Q: How can a binder cover exposed aromatic rings while satisfying the charged and polar groups around them? That is the problem at this loop-rich site on 7-methyl-GTP pyrophosphatase from Shewanella sp.

The target is: MTPQLILASTSVFRQALLQKLGLAFGSCNPDIDESPMTNESAQDLVLRLAKAKAKAGATHFPHGLIIGSDQVAVIDGKIIGKPLNRENAIKQLSQASGKVITFYTGLALYDAKTGEVTAQVEPFTVHFRQLTAAQIVAYVDKEQPFYCAGSFKSEGLGIALFTRLEGRDPNTLIGLPLILLTEMLLNHGIDVLAD

The starting minibinder, our first parent, is: SLSPEEVERAIEKLGEELEKLAAVREKLSPEAFAEGVEKVIRAMFEKYGRDIDKDFHGKILEKMYEVFQEHGMKKSTADDVLEYASEIIRRLLR

In silico complex, binder last:
């Protein structure tokens, strides 16, 4: 009677995070249009996309329980992307020095059988140290954080860039709010701690 | 180290192999696609080894993004794959 659990994500890192809960699951490509809407806030964007990804997974799993998620990073009120190269990584870290980056992660659980959706946005804020230009260049050349929004990897050397991490769940920063997901699954009758 | 022409040729060859993967991506699970990308990157490092440097990292990512966009891959899917590829490249450059 337990529905099939599906992660609607192509992210290997989100798949690895979900594996921590010890439940069997499949994954699929939600393959949706992720373009922002006019005047859409970061929070509204990730909430909408998390729900859309979960619903898209139901096309192939009409009796499944589908997990969708989406994340953006915000600095100075603006969504930032991945730097892709050294120059842009240095620019992003120079902007972040002495400031904060807030990651907004949307999480949705869609019951394909009933059409019920549960969704929430969870923030995680990274507080940056005042960094010199030399420290930024040294970090970028050591870590090469070219496909990380904010140009850091907190699980590595990036920890030295911060004065404080502020949030409910460190897995949320990585990309999947596991504490929140555990609550959503429990409310749906799935207890990850059951034998 | 590689000449500018050798770098350009290596990046073009990478693009050709990635185009083959992109063409069949709908037949692959997300995990299998990611494994295919990893194999392509590792093969490039095996061929060019010590001549691949930190400046290559950004060029590889930019080429991958270009190929995936040209084959109609949605931005979020491409982002997920490139994030994984970047981690592989970082480990290989160590």
């Amino acid at each position: 009677m337990t529905p099939q659990l599906i992660l609607a994500s192509t992210s290997v890192f989100r798949q690895a995070l979900l594996q921590k809960l010890g439940l069997a699951f499949g994954s699929c490509n939600p393959d949706i249009d992720e373009s922002p809407m006019t005047n859409e806030s970061a929070q509204d964007l990730v909430l909408r996309l998390a729900k859309a990804k979960a619903k898209a997974g139901a096309t192939h799993f009409p009796h499944g329980l589908i997990i969708g998620s989406d994340q953006v990073a915000v600095i100075d009120g603006k969504i930032i992307g991945k730097p892709l190269n050294r120059e842009n990584a240095i620019k992003q870290l120079s902007q972040a020095s002495g400031k904060v980056i807030t990651f907004y992660t949307g999480l949705a659980l869609y019951d394909a059988k009933t059409g019920e959706v549960t969704a929430q946005v969870e923030p995680f804020t990274v507080h940056f140290r005042q960094l010199t230009a030399a420290q930024i260049v040294a970090y970028v050349d050591k870590e090469q954080p070219f496909y990380c929004a904010g140009s850091f990897k907190s699980e590595g050397l990036g920890i030295a860039l911060f004065t404080r991490l502020e949030g409910r769940d460190p897995n949320t920063l990585i990309g999947l709010p596991l504490i929140l997901l555990t609550e959503m699954l429990l409310n749906h009758g799935i207890d990850v701690l059951a034998d | 180290s590689l000449s500018p022409e050798e770098v350009e040729r290596a990046i073009e060859k990478l693009g050709e192999e990635l185009e083959k993967l992109a063409a069949v991506r709908e037949k692959l699970s997300p995990e299998a696609f990611a494994e295919g990308v990893e194999k392509v990157i590792r093969a490039m490092f095996e061929k060019y080894g010590r001549d691949i440097d930190k400046d290559f990292h950004g060029k590889i990512l930019e080429k991958m993004y270009e190929v995936f966009q040209e084959h109609g891959m949605k931005k979020s899917t491409a982002d997920d794959v490139l994030e994984y590829a970047s981690e592989i490249i970082r480990r290989l450059l160590r």

A: It needs both nonpolar packing and polar partners. Every verdict on binding here comes from a predicted score for the interface, and the structures too are computed, not measured.

Q: What comes of giving the binder alanine in place of Lys54 and glutamate in place of Arg91?

A: A large predicted gain, and this mutant becomes the parent. Lys54 touches only target Gln144, whereas alanine also meets target Arg86 and Phe146. Position 91 has no steady contact either way, and neither mutation can take sole credit.

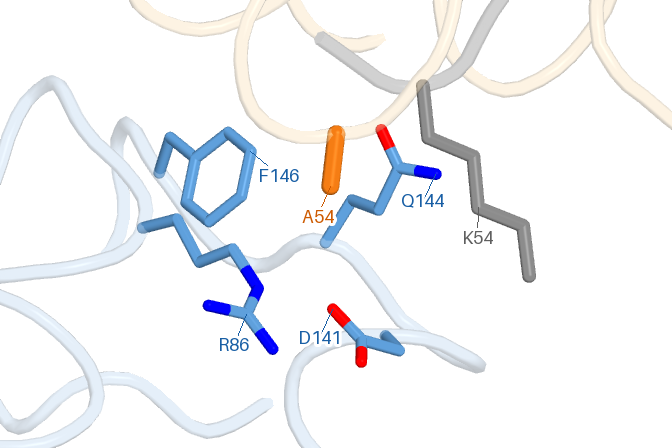
Alanine (orange) in place of Lys54 (gray), with target Arg86, Gln144 and Phe146 (blue). Each close-up shows one of several predicted models, with close polar atoms joined by dashes; the discussion ignores those that don't recur across predictions.

Q: And tyrosine in place of both His57 and Asp80, histidine in place of Lys75, and valine in place of Glu83?

A: This mutant is predicted to bind far more weakly. Positions 57, 80 and 83 lose hydrogen bonds to target Gln144, Thr10 and Ser11, which probably outweighs the new one from His75 to target Glu34.

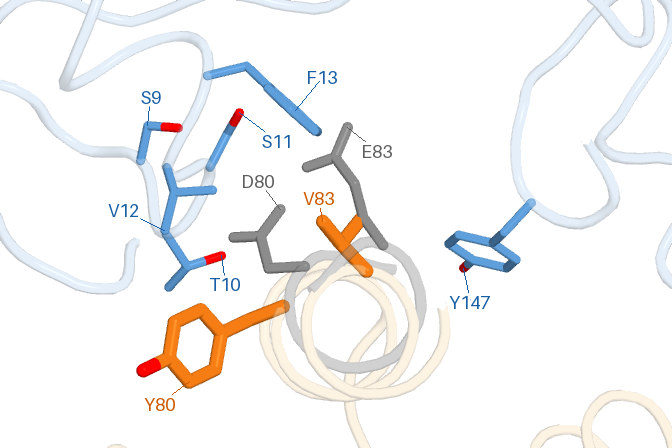
Tyrosine in place of Asp80 and valine in place of Glu83, near target Thr10, Ser11 and Phe13.

Q: Lysine in place of Ala34, with leucine in place of Tyr65?

A: The pair is predicted to improve binding slightly and is carried forward. Both positions join the interface: Lys34 hydrogen-bonds to the backbone of target Thr10, and Leu65 rests against target Leu84.

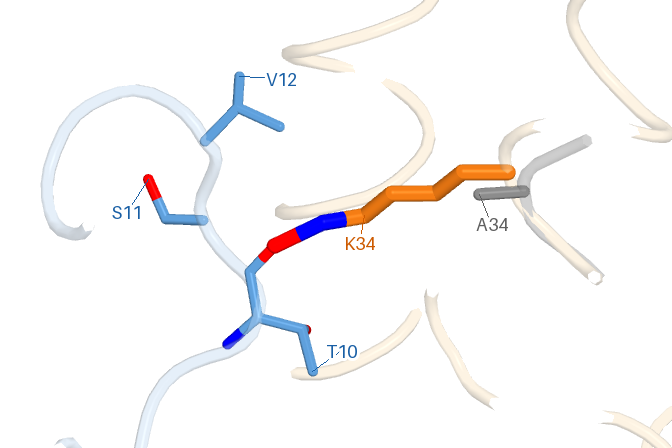
Lysine in place of Ala34, near target Thr10.

Q: What about valine in place of Leu82 and asparagine in place of Ser86?

A: Predicted binding hardly moves, so the parent stays. Valine keeps leucine's contact with target Tyr147 and Asn86 leans on that ring too, but binder Lys34 lets go of target Thr10.

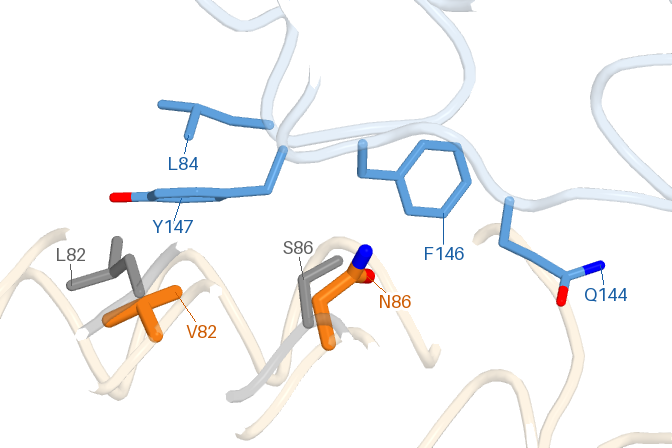
Valine in place of Leu82 and asparagine in place of Ser86, near target Tyr147.

Q: Asparagine in place of Ala54 and glutamine in place of Leu93?

A: Level by the score, and not kept. Asn54 trades contact with target Gln144 for hydrogen bonds to target Asp141, while position 93 still only grazes Gln144.

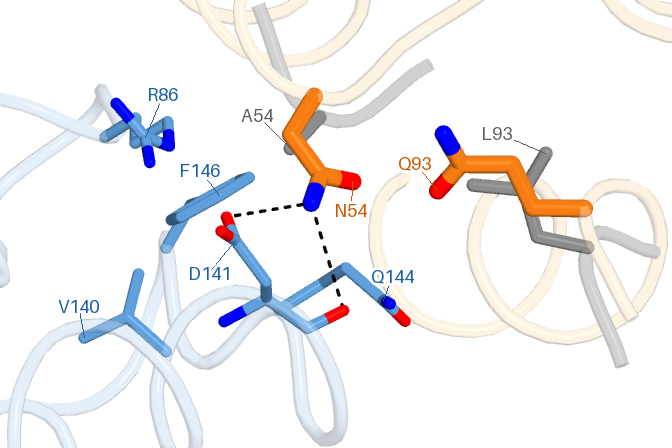
Asparagine in place of Ala54 and glutamine in place of Leu93, near target Asp141 and Gln144.

Q: How do tryptophan in place of Ser76 and asparagine in place of Arg90 fare?

A: They are predicted to impair binding. Tryptophan spreads over target Asp31 through Glu34, where serine meets only Glu34. Asn90, however, lacks arginine's salt bridge to target Glu143, which the added surface may not repay.

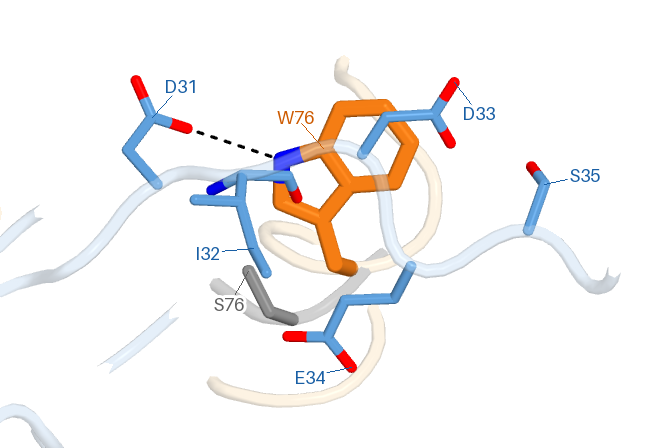
Tryptophan in place of Ser76, near target Asp31 through Glu34.

Q: Methionine in place of Ala22, leucine in place of Phe56, isoleucine in place of Ala78 and lysine in place of Leu93?

A: Slightly superior by the score, so all four enter the parent. Lys93 lies against target Gln144, which leucine only brushes. Ile78 skims target Tyr147, and the other two make no steady contact. Which mutation matters is unresolved.

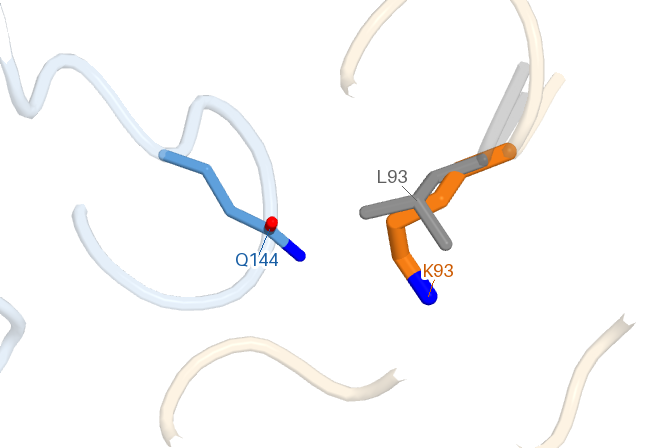
Lysine in place of Leu93, near target Gln144.

Q: What of methionine in place of Ala54 and glutamate in place of Asp55?

A: No real change is predicted, and the parent stands. Methionine adds target Arg86 and Asp141 to alanine's contacts, while position 55 loses its faint touch on Arg86.

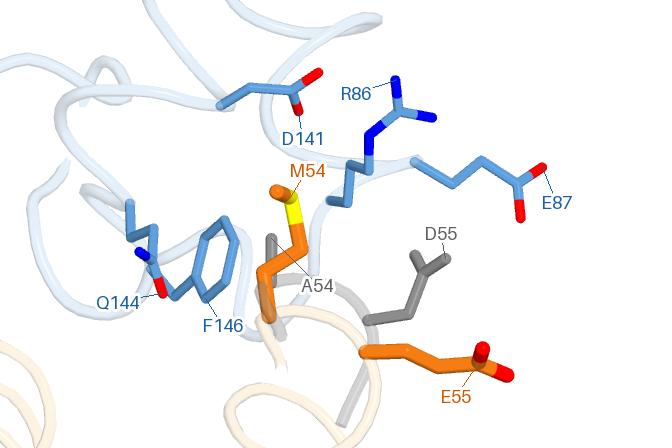
Methionine in place of Ala54 and glutamate in place of Asp55, near target Arg86 and Asp141.

Q: Tyrosine in place of Lys27, lysine in place of Ala54, and leucine in place of both Lys34 and Lys93?

A: A tie by the score, so none is kept. A backbone hydrogen bond to target Thr10 goes, Lys54 makes one to target Asp141, and position 93 loosens on target Gln144. These may cancel.

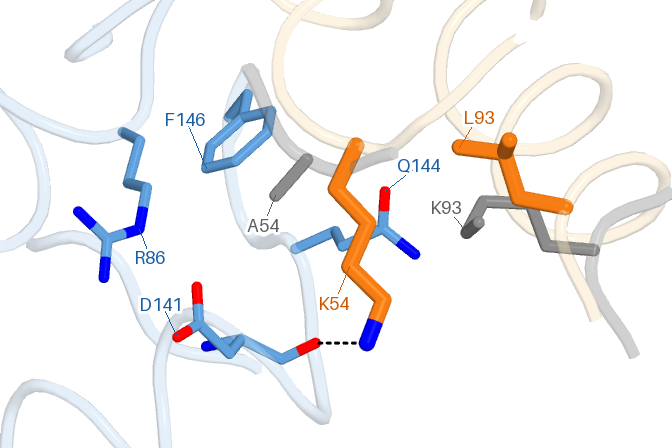
Lysine in place of Ala54 and leucine in place of Lys93, near target Asp141 and Gln144.

Q: And lysine in place of Leu65 with glycine in place of Lys74?

A: Predicted binding is much the same, and the parent remains. Position 65 still just grazes target Leu84. Glycine gives up a salt bridge to target Asp31, suggesting that this pairing is dispensable.

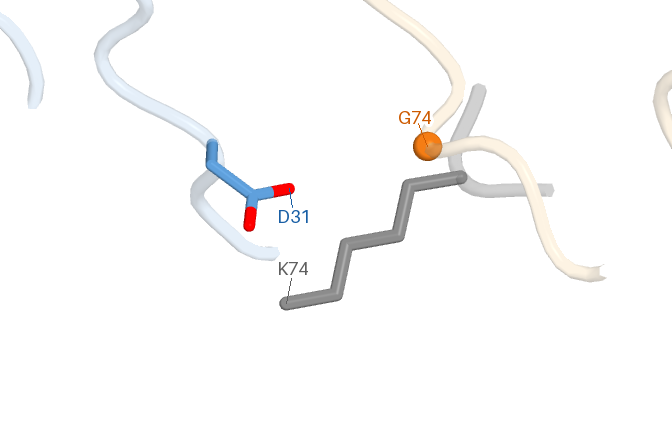
Glycine in place of Lys74, near target Asp31.

Q: Phenylalanine in place of Gly58 and leucine in place of Asp80?

A: A large predicted loss. The mutant cannot be placed reliably, so its contacts are unknown. A ring might crowd target Leu84, Asn85 and Phe146, and leucine cannot reproduce aspartate's hydrogen bond to target Thr10.

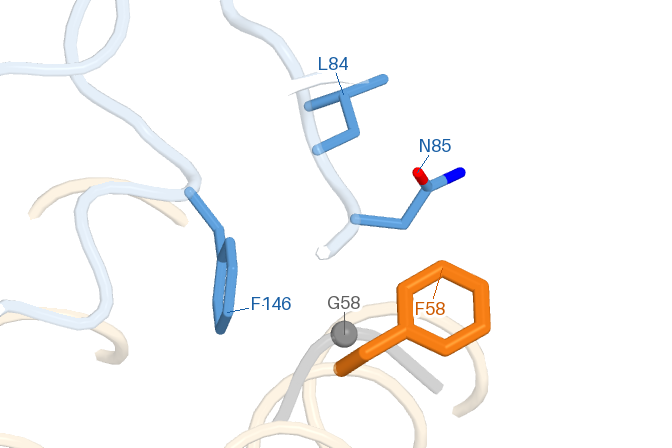
Phenylalanine in place of Gly58, near target Leu84, Asn85 and Phe146.

Q: What happens with tyrosine in place of Leu82 and phenylalanine in place of Ser86?

A: They are predicted to weaken binding greatly. Tyr82 still meets target Tyr147, but Phe86 finds no steady partner, and hydrogen bonds to target Thr10 and Asn29 vanish elsewhere. The added bulk may shift the binder.

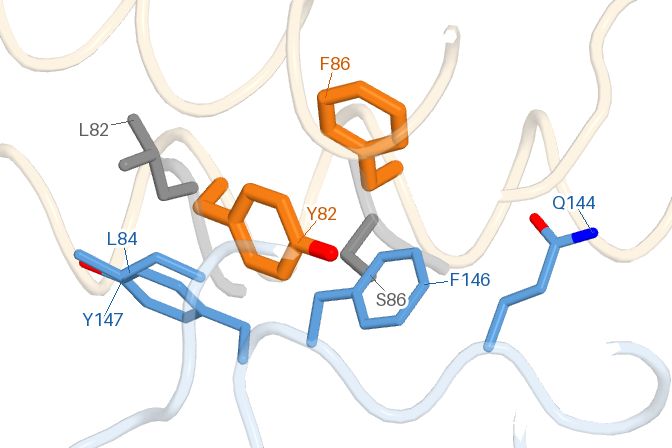
Tyrosine in place of Leu82 and phenylalanine in place of Ser86, near target Tyr147.

Q: Tyrosine in place of Glu62 and isoleucine in place of Leu65?

A: Slightly inferior by the score. Both touch target Leu84, but glutamate's hydrogen bond to target Asn85 is gone, as is the salt bridge from binder Asp79 to target Lys82.

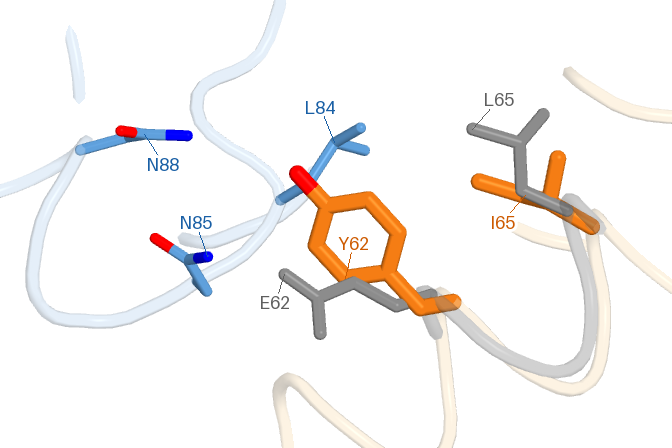
Tyrosine in place of Glu62 and isoleucine in place of Leu65, near target Leu84 and Asn85.

Q: How about tyrosine in place of Asp55 and arginine in place of Lys75?

A: The prediction is essentially unchanged, and neither is adopted. Both seem peripheral: position 55 loses a glancing contact with target Arg86, and 75 brushes target Tyr147 instead of target Glu34.

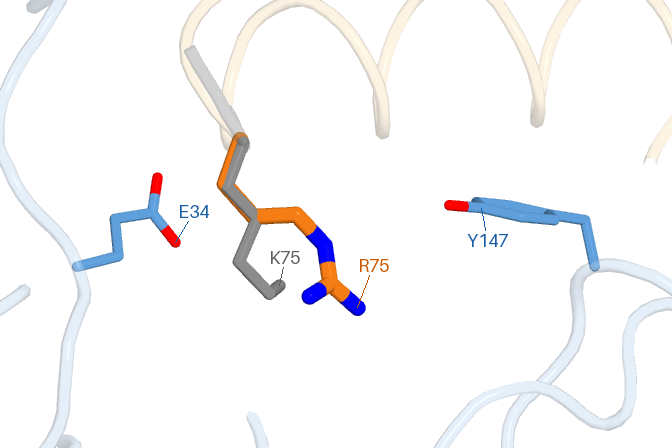
Arginine in place of Lys75, near target Glu34 and Tyr147.

Q: Valine in place of Leu82, with leucine in place of Lys93?

A: By the score it matches the parent, which stays. Valine preserves the contact with target Tyr147, so a smaller aliphatic group seems sufficient, while Leu93 eases off target Gln144.

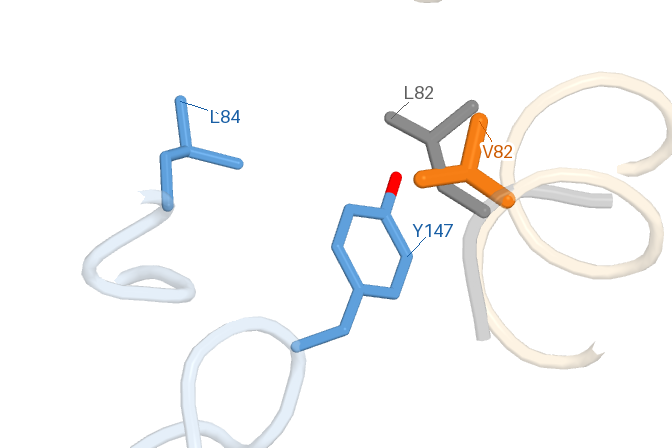
Valine in place of Leu82, near target Leu84 and Tyr147.

Q: And tyrosine in place of Leu82 with isoleucine in place of Arg90?

A: This is predicted to impair binding severely. Position 82 leaves target Tyr147 for target Leu84, and isoleucine forfeits the salt bridge and backbone hydrogen bond to target Glu143. Either could be responsible.

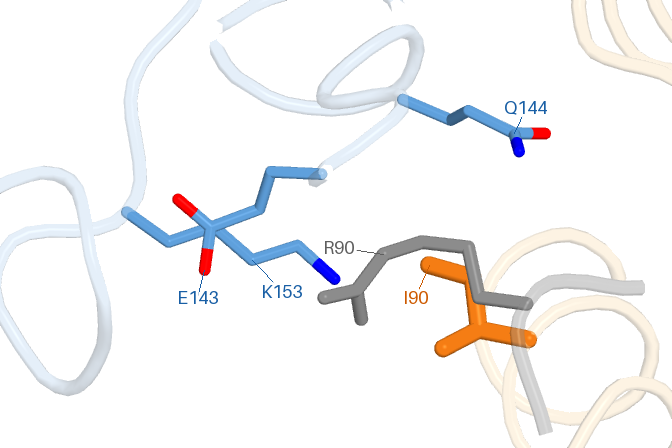
Isoleucine in place of Arg90, near target Glu143, Gln144 and Lys153.

Q: Lysine in place of Ala54 and aspartate in place of Leu65?

A: Far inferior by the score. Lys54 gains a salt bridge to target Asp141 but leaves target Phe146 and sits near the like charge of target Arg86. Asp65 has no steady contact. Since Lys54 is tolerated in another mutant, an acid near the target's nonpolar Leu84 may contribute.

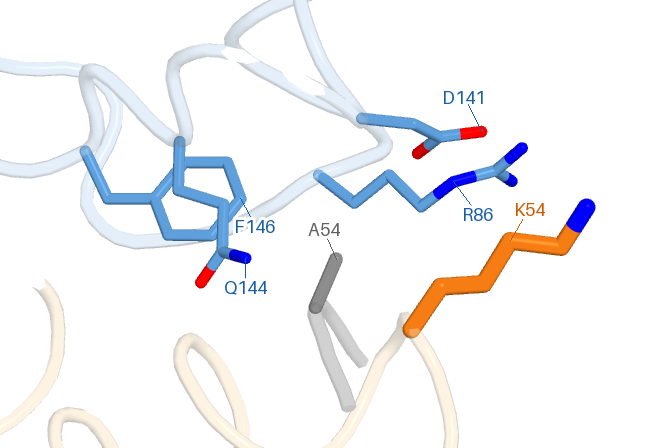
Lysine in place of Ala54, near target Arg86, Asp141 and Phe146.

Q: What about serine in place of Asp53, leucine in place of Ala54, asparagine in place of Asp55 and tyrosine in place of Arg90?

A: The mutant is predicted to bind more weakly. Tyrosine touches target Glu143 without arginine's polar bonds. Leu54 swaps alanine's packing for a backbone hydrogen bond to target Gln144, and positions 53 and 55 lose faint contacts.

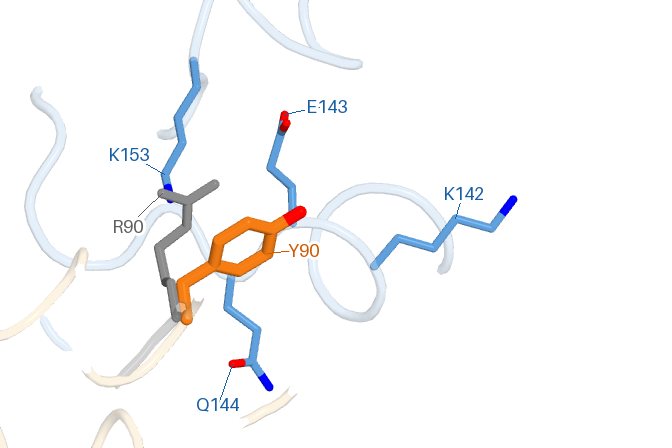
Tyrosine in place of Arg90, near target Glu143 and Gln144.

Q: And just asparagine in place of Asp55 with tyrosine in place of Arg90?

A: Again a predicted loss. Asn55 grazes target Arg86 as aspartate does, while Tyr90 lacks the salt bridge to target Glu143. Other mutants tolerate changes at 55, so losing arginine is the likelier cause.

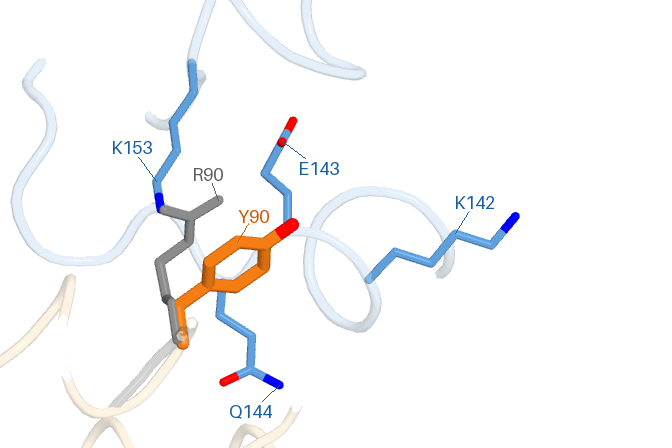
Tyrosine in place of Arg90, near target Glu143 and Lys153.

Q: Which design comes out best?

A: The one carrying Met22, Lys34, Ala54, Leu56, Leu65, Ile78, Glu91 and Lys93, predicted to bind far more tightly than the start, with a confidently modelled interface.

Its sequence is: SLSPEEVERAIEKLGEELEKLMAVREKLSPEAFKEGVEKVIRAMFEKYGRDIDADLHGKILEKMLEVFQEHGMKKSTIDDVLEYASEIIRELKR

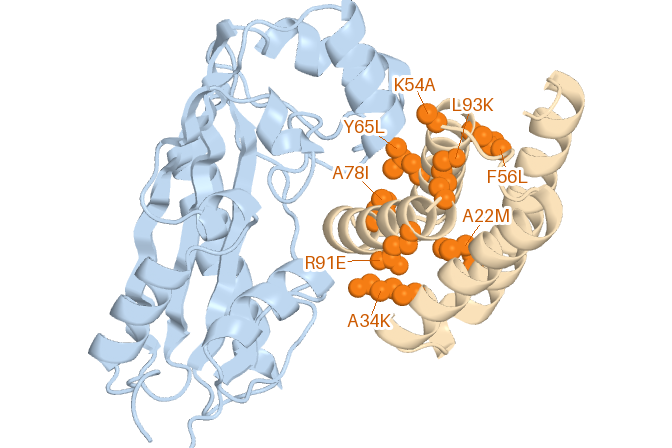
The final complex, with the target pale blue, the binder pale orange and the mutated side chains as orange spheres.

Q: So what does this target want from a binder?

A: The predictions favor charged side chains along the binder's fourth helix. Arg90 pairs with target Glu143, Asp80 and Glu83 hydrogen-bond to target Thr10 and Ser11, and Asp79 and Glu87 bridge to target Lys82 and Lys153. On the third helix, His57 and Glu62 supply hydrogen bonds to target Gln144 and Asn85.

Against the target's rings, they favor modest aliphatic groups: Ala54 and Leu61 on target Phe146, and leucine or valine at 82 on target Tyr147. Binder positions 54, 55 and 74 allow some variety. They disfavor replacing Arg90, trading hydrogen-bonding acids for hydrophobic bulk, large rings at 58, 82 or 86, and an acid at 65, although each warning rests on mutants with several mutations.